# Edits to a minibinder against a type I restriction-modification specificity protein

The target was a type I restriction-modification system specificity protein from Lactobacillaceae, possibly a single domain of it.

Target sequence: MKYRLSDISTIISGGTPKKKVKEYWNGSIPWITIKDFNAKKTNSFTNYISEKGLNNSSANLTKENDILISSRGTVGKLLMVKSGMAFNQSIYDIRTDTKKVNSDYLYYWLYKNIEEIKQKVHGSVFDTITRETFDLIEIALPDLSVQSEISSKIKVIDEKIEANQQINDNLVV

Starting binder: MKKLTKKDKEYLKEAAETAKDILIDQEFNAYVNNGNLEEAKKDPELRAKFKDEVYKQSFSKAESEDEKELIKEVFK

Here is the predicted structure of the unmutated complex.
Amino acid sequence: MKYRLSDISTIISGGTPKKKVKEYWNGSIPWITIKDFNAKKTNSFTNYISEKGLNNSSANLTKENDILISSRGTVGKLLMVKSGMAFNQSIYDIRTDTKKVNSDYLYYWLYKNIEEIKQKVHGSVFDTITRETFDLIEIALPDLSVQSEISSKIKVIDEKIEANQQINDNLVV
Amino acid sequence: MKKLTKKDKEYLKEAAETAKDILIDQEFNAYVNNGNLEEAKKDPELRAKFKDEVYKQSFSKAESEDEKELIKEVFK
């Protein structure tokens, strides 16, 4: 079955707390920027905001297995995240409808198709991903149970590398 | 275990090849960004060496014959 990406996900905008207010930036909530987009997942973050920073800005929190995509600057970088993280205005949060799509499956599909997606925004004034871009992206999905089986079969590859990456990072310090 | 159709196996192959590419990119970029940029510029075969390493690690972790066959197929 073919779906628009906007039919299988909710698209959420980010925000930036006022940088001059130091108390917005002295907390423990990760505030993700494109600099954090270095792998499928990350446990390392450059910036943090407080609850006050979150509540006094247009920033929103992620949920578990949300997929962040950069919309401008370096367009089309992807990051899969845990719950409770904020992100800036140059990033969209793709929150999957788990009744229709497996989040890991969608991550792999987006990664594979990202250059074609970027071609769909090519020729705009700034070559940016907009909310309307997600209405233009179509994905052919197998049944949810098949998506889950596929993601399960791939975990042998995915989980191995995540574990090794964490160990190597610890040893380099 | 759900029985996969011919179409479903095409979806599996595409997703597994993508997961392979992600893992190779992650290992390569982590190495480069950890102070090895100049070495990477001098060795055009470096990414292929990471492909071989990712293969060996993934294959050694595989627990079933189905997993081993998947890894062999996507790393061709």

All structures and effects on binding described here came from a prediction model, not from laboratory tests.

## Y11S+Q57L

With Y11S+Q57L adopted, the binder was predicted to bind more loosely than the parent (the best design so far, here the starting one). In binder helix 1, Tyr11 had rested against target Pro142, whereas serine only grazed target Tyr105 and Ile150. In helix 3, Leu57 kept little of glutamine's contact with target Lys160. Either loss could have mattered, and both edits were dropped.

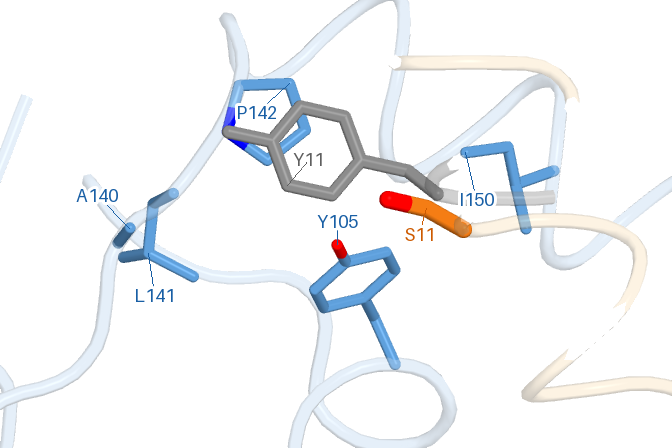
Y11S near target Tyr105, Pro142 and Ile150, with the old side chain gray, the new one orange and target residues blue. In every panel, a dashed line is a polar contact in that particular model; the description keeps to bonds found in a majority of the models.

## E67W

In the E67W variant, the modelled hold on the target was far weaker. Glu67, in binder helix 4, had made no stable target contact, and with tryptophan the binder could not be placed reliably. The contacts left this unexplained, and the edit was discarded.

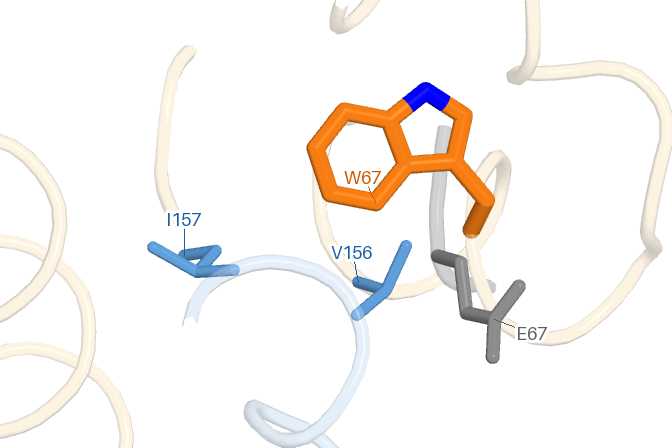
E67W with target Val156 and Ile157.

## A16V

Following A16V, the binder was expected to bind far less tightly. Ala16, in binder helix 1, had just brushed target Ile154, and valine left no dependable model of the complex. A branched side chain may have crowded the site or strained the helix. Alanine stayed.

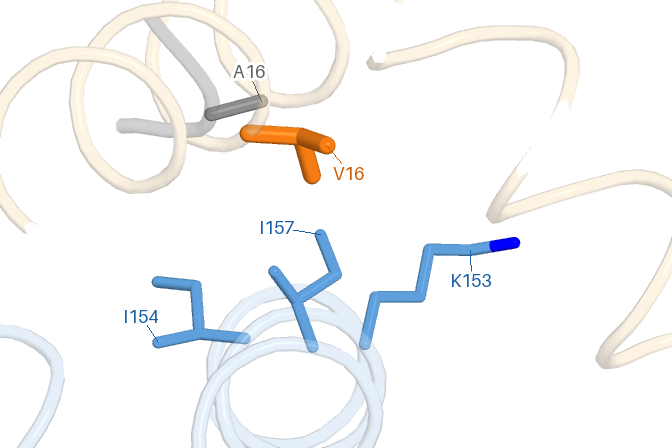
A16V with target Lys153, Ile154 and Ile157.

## I71S

Compared with the parent, I71S was judged worse in predicted binding. Ile71, in binder helix 4, had lain against target Val156 and Ile157, while the small, polar serine held no lasting contact. New contacts with target Lys160 and Asn164 elsewhere apparently did not repay the lost hydrophobic packing, and the edit was rejected.

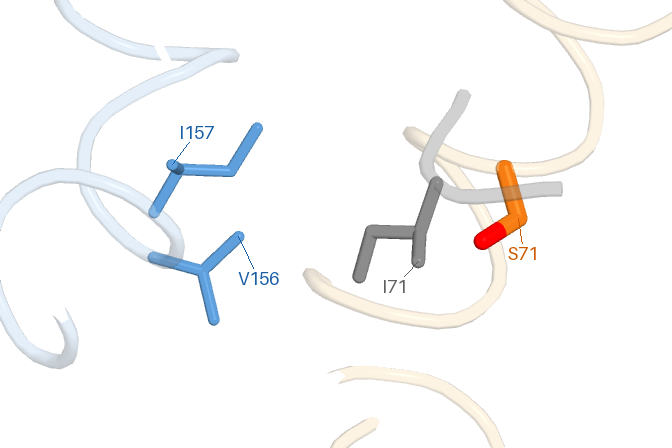
I71S with target Val156 and Ile157.

## A15R

With A15R, binding dropped, according to the model. Ala15, in binder helix 1, had lightly touched target Tyr108, Ile150 and Ile154. Arginine hydrogen-bonded to target Tyr105 and lay against it, Tyr108, Trp109 and Ile150. Burying a charge in this largely hydrophobic patch may have cost more than those contacts returned. The parent stood.

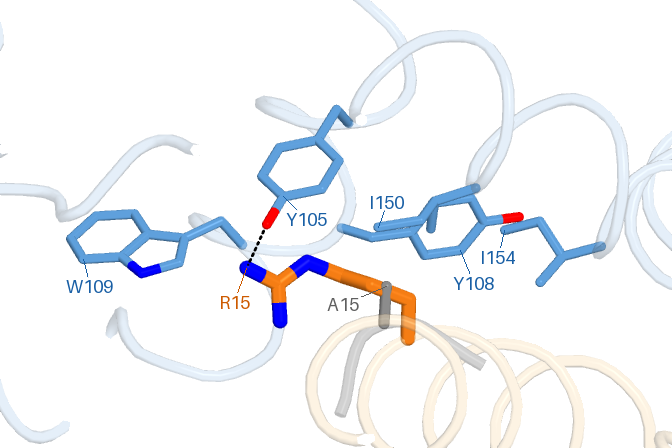
A15R among target Tyr105, Tyr108, Trp109, Ile150 and Ile154.

## K13L

Once K13L was in the sequence, predicted affinity was higher. Neither side chain at this helix 1 position made a stable target contact. However, binder Tyr11 left target Pro142 to sit against Tyr105 and Tyr108, hydrogen-bonding to the Tyr105 backbone. The benefit was probably indirect, perhaps from a reseated helix. This variant became the parent.

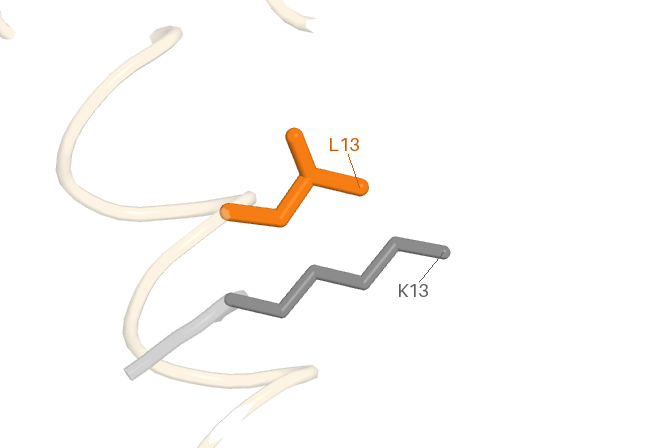
K13L, with no target residue close enough to be drawn.

## I22F+L70F

Adopting I22F+L70F made modelled binding far looser. In binder helix 1, Ile22 had contacted target Tyr111 and Ile161, and phenylalanine also reached Ala39, Lys40, Tyr107 and Tyr108. In helix 4, Phe70 added target Val156 to leucine's contact with Lys153. Binder Tyr11 lost its hydrogen bond to target Tyr105, suggesting that the added bulk displaced helix 1. Neither edit was kept.

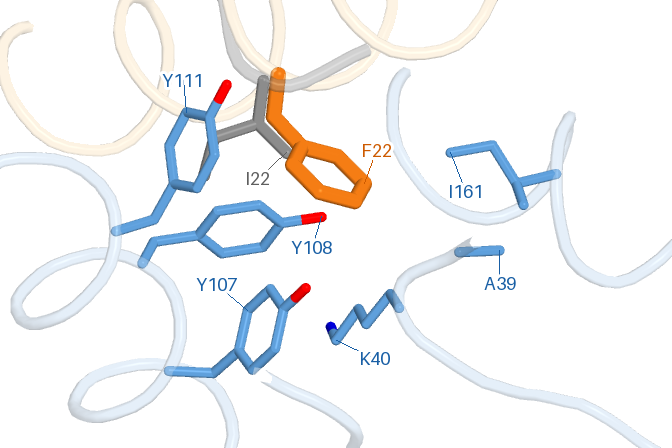
I22F with target Ala39, Lys40, Tyr107, Tyr108, Tyr111 and Ile161, the old binder laid onto the new pose.

## D8E+I71V

In the D8E+I71V variant, the predicted hold was stronger. In binder helix 1, Glu8 kept aspartate's contact with target Val146 but not with Ile150. Val71 only skimmed target Val156 and Ile157, where isoleucine had pressed on Val156. Elsewhere, binder Ala19, Ser58 and Lys61 gained contacts with target Asp158, Ile157 and Val156, respectively. The shorter but still hydrophobic valine may have let helix 3 approach, though neither edit was tested alone. Both joined K13L in the new parent.

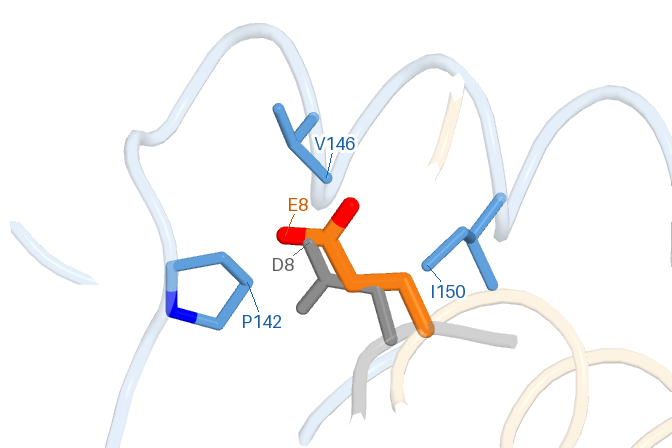
D8E with target Pro142, Val146 and Ile150.

## K61S

Following K61S, the binder was expected to bind less tightly. Lys61, in binder helix 3, had lain along target Val156 and hydrogen-bonded to the Glu159 backbone. Serine replaced both contacts with a hydrogen bond to target Lys160, probably lacking the reach to do lysine's job. The edit was dropped.

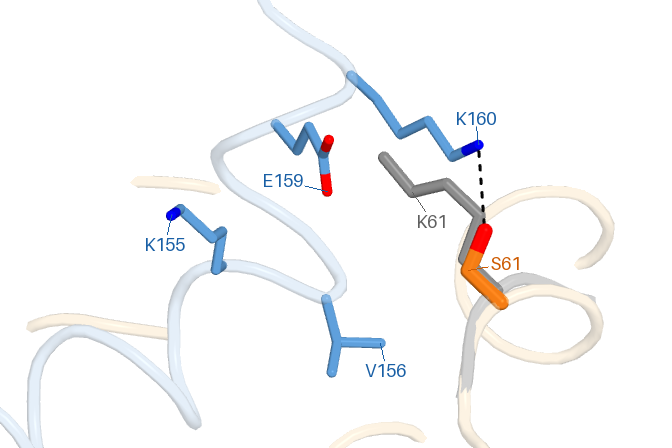
K61S with target Lys155, Val156, Glu159 and Lys160.

## A16N+F50A

Against the parent, the computed binding of A16N+F50A was judged far worse. Binder Ala16 had grazed target Ile154 and Ile157, and Phe50, in helix 3, had covered target Ile167 and Leu171. The variant could not be positioned with confidence. Crowding at position 16, loss of the aromatic ring, or both could have been responsible. Neither edit was retained.

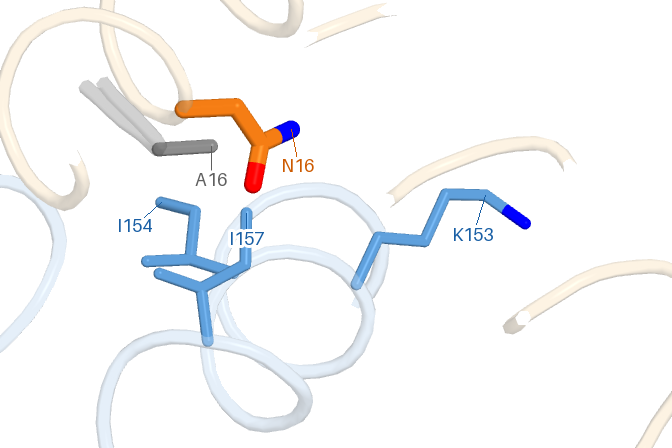
A16N with target Lys153, Ile154 and Ile157.

## D66W

With D66W, binding fell steeply in the model. Asp66, in binder helix 4, had scarcely reached target Lys153, whereas tryptophan lay against it. Meanwhile, binder Tyr11 left target Tyr105 and returned to Pro142. The bulky ring may have disturbed the seating of the whole binder, and it was not kept.

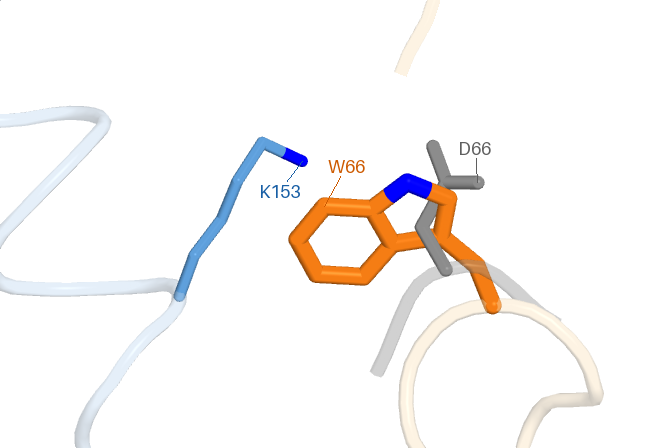
D66W with target Lys153.

## E53Q

Once E53Q was in place, predicted affinity was about the same. Glu53, in binder helix 3, had contacted target Ile167 and hydrogen-bonded to Asn170, and glutamine did neither. Binder Lys61 exchanged its backbone hydrogen bond to target Glu159 for a salt bridge. The Glu53 contacts thus appeared dispensable or readily offset. The parent remained unchanged.

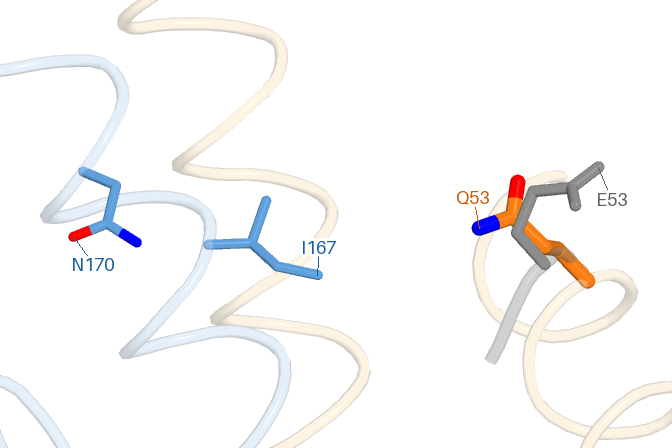
E53Q with target Ile167 and Asn170.

## Y11L+Q57E

With Y11L+Q57E adopted, the binder was predicted to bind more loosely. Binder Tyr11 had nestled among target Tyr105, Tyr108, Trp109 and Ile150, hydrogen-bonding to the Tyr105 and Trp109 backbones. Leucine, which has no hydroxyl, met only target Pro142. Binder Glu57 traded glutamine's contact with target Ile167 for a salt bridge with Lys160. Losing tyrosine was a plausible, though not isolated, cause. Both edits were dropped.

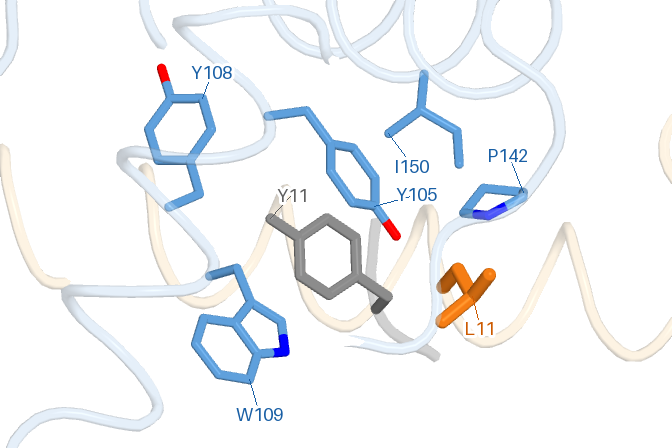
Y11L with target Tyr105, Tyr108, Trp109, Pro142 and Ile150.

## E53D+A62E

In the E53D+A62E variant, the computed hold was far weaker, and no trustworthy arrangement emerged. Binder Glu53 had reached target Ile167 and Asn170, while Ala62, in a loop, had brushed target Val156. Because E53Q had shed the former contacts harmlessly, suspicion fell on a charge near Val156 or on aspartate's poor fit to helices. Both edits were discarded.

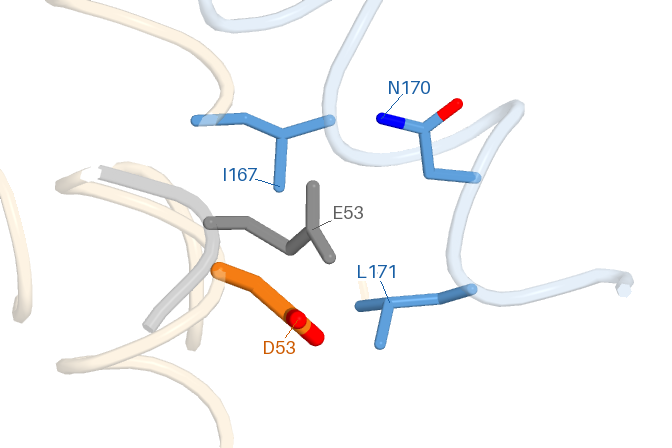
E53D with target Ile167, Asn170 and Leu171, the variant laid onto the earlier design's pose.

## Y11V

Following Y11V, the binder was expected to bind far less tightly. Valine still touched target Tyr105 and Ile150 but lost tyrosine's two backbone hydrogen bonds and its contacts with Tyr108 and Trp109. Binder Glu14 also lost its salt bridge to target Lys112. This single edit suggested that a small hydrophobic group could not replace the ring and hydroxyl. Tyrosine stayed.

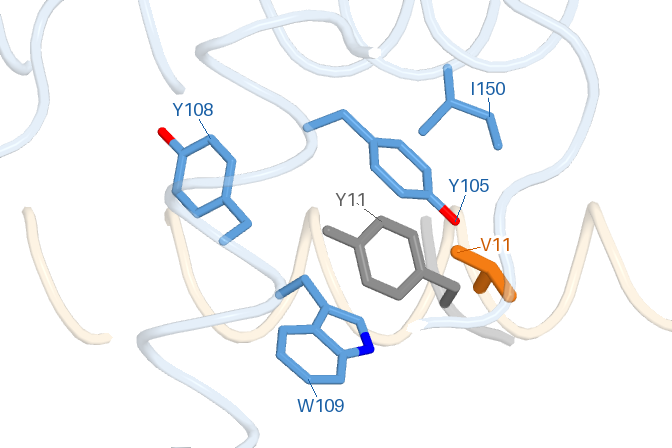
Y11V with target Tyr105, Tyr108, Trp109 and Ile150.

## A19F+L70F

Relative to the parent, A19F+L70F was judged far worse in predicted binding. Ala19, in binder helix 1, had fitted against target Tyr108 and Asp158, whereas phenylalanine contacted Tyr108, Tyr111 and Ile154. Binder Phe70, like leucine, met only target Lys153. Binder Tyr11 lost both backbone hydrogen bonds, again suggesting displacement by bulk, although neither ring could be singled out. Both were rejected.

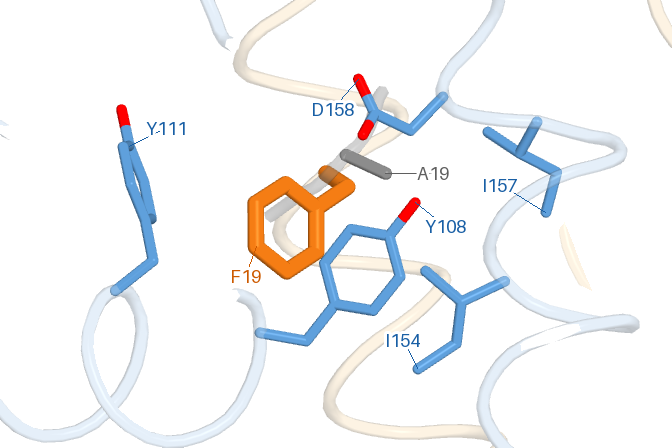
A19F with target Tyr108, Tyr111, Ile154, Ile157 and Asp158.

## L23H+E53N

With L23H+E53N, binding dropped sharply, according to the model. Leu23, in binder helix 1, had rested on target Lys160. Histidine kept that contact, added Glu159 and hydrogen-bonded to the Ile157 backbone. Binder Asn53 lost glutamate's contacts, and Tyr11 lost its bond to target Tyr105. Given the tolerance of E53Q, histidine was the likelier cause, but it was not tested alone. Neither edit was kept.

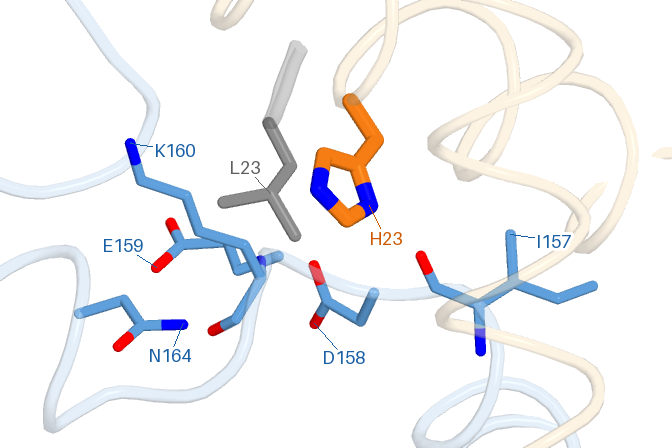
L23H with target Ile157, Asp158, Glu159, Lys160 and Asn164.

## Final design and target preferences

The best design carried D8E+K13L+I71V. It was predicted to bind far better than the starting binder, with a confidently modelled interface.

Final binder: MKKLTKKEKEYLLEAAETAKDILIDQEFNAYVNNGNLEEAKKDPELRAKFKDEVYKQSFSKAESEDEKELVKEVFK

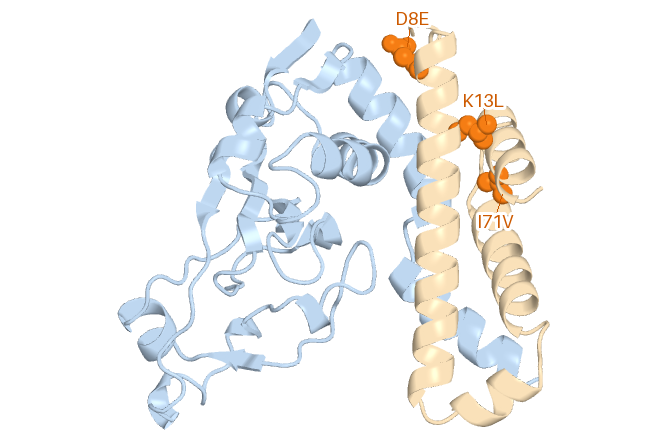
The final complex, with the target pale blue, the binder pale orange and side chains that differ from the start as orange spheres.

The predictions most clearly favored tyrosine at binder position 11, its ring among target Tyr105, Tyr108, Trp109 and Ile150 and its hydroxyl available to the backbone. Along the same helix, they favored alanine at 15 and 16, and probably at 19, with leucine at the noncontacting position 13. Binder Leu12, Ile22 and Leu23 supplied aliphatic packing, and Glu14 paired with target Lys112.

Around target Val156 and Ile157, the predictions favored a long lysine at binder position 61 and a modest hydrophobic residue at 71. Binder Phe50 covered target Ile167 and Leu171, although its contribution was not isolated, and position 53 tolerated glutamine.

The predictions disfavored arginine at binder position 15, serine at 61 or 71, and tryptophan at 66 or 67. Every variant that introduced phenylalanine at 19, 22 or 70 also fared far worse. Extra contacts from a larger side chain were a poor guide to predicted binding, particularly when Tyr11 lost its seat.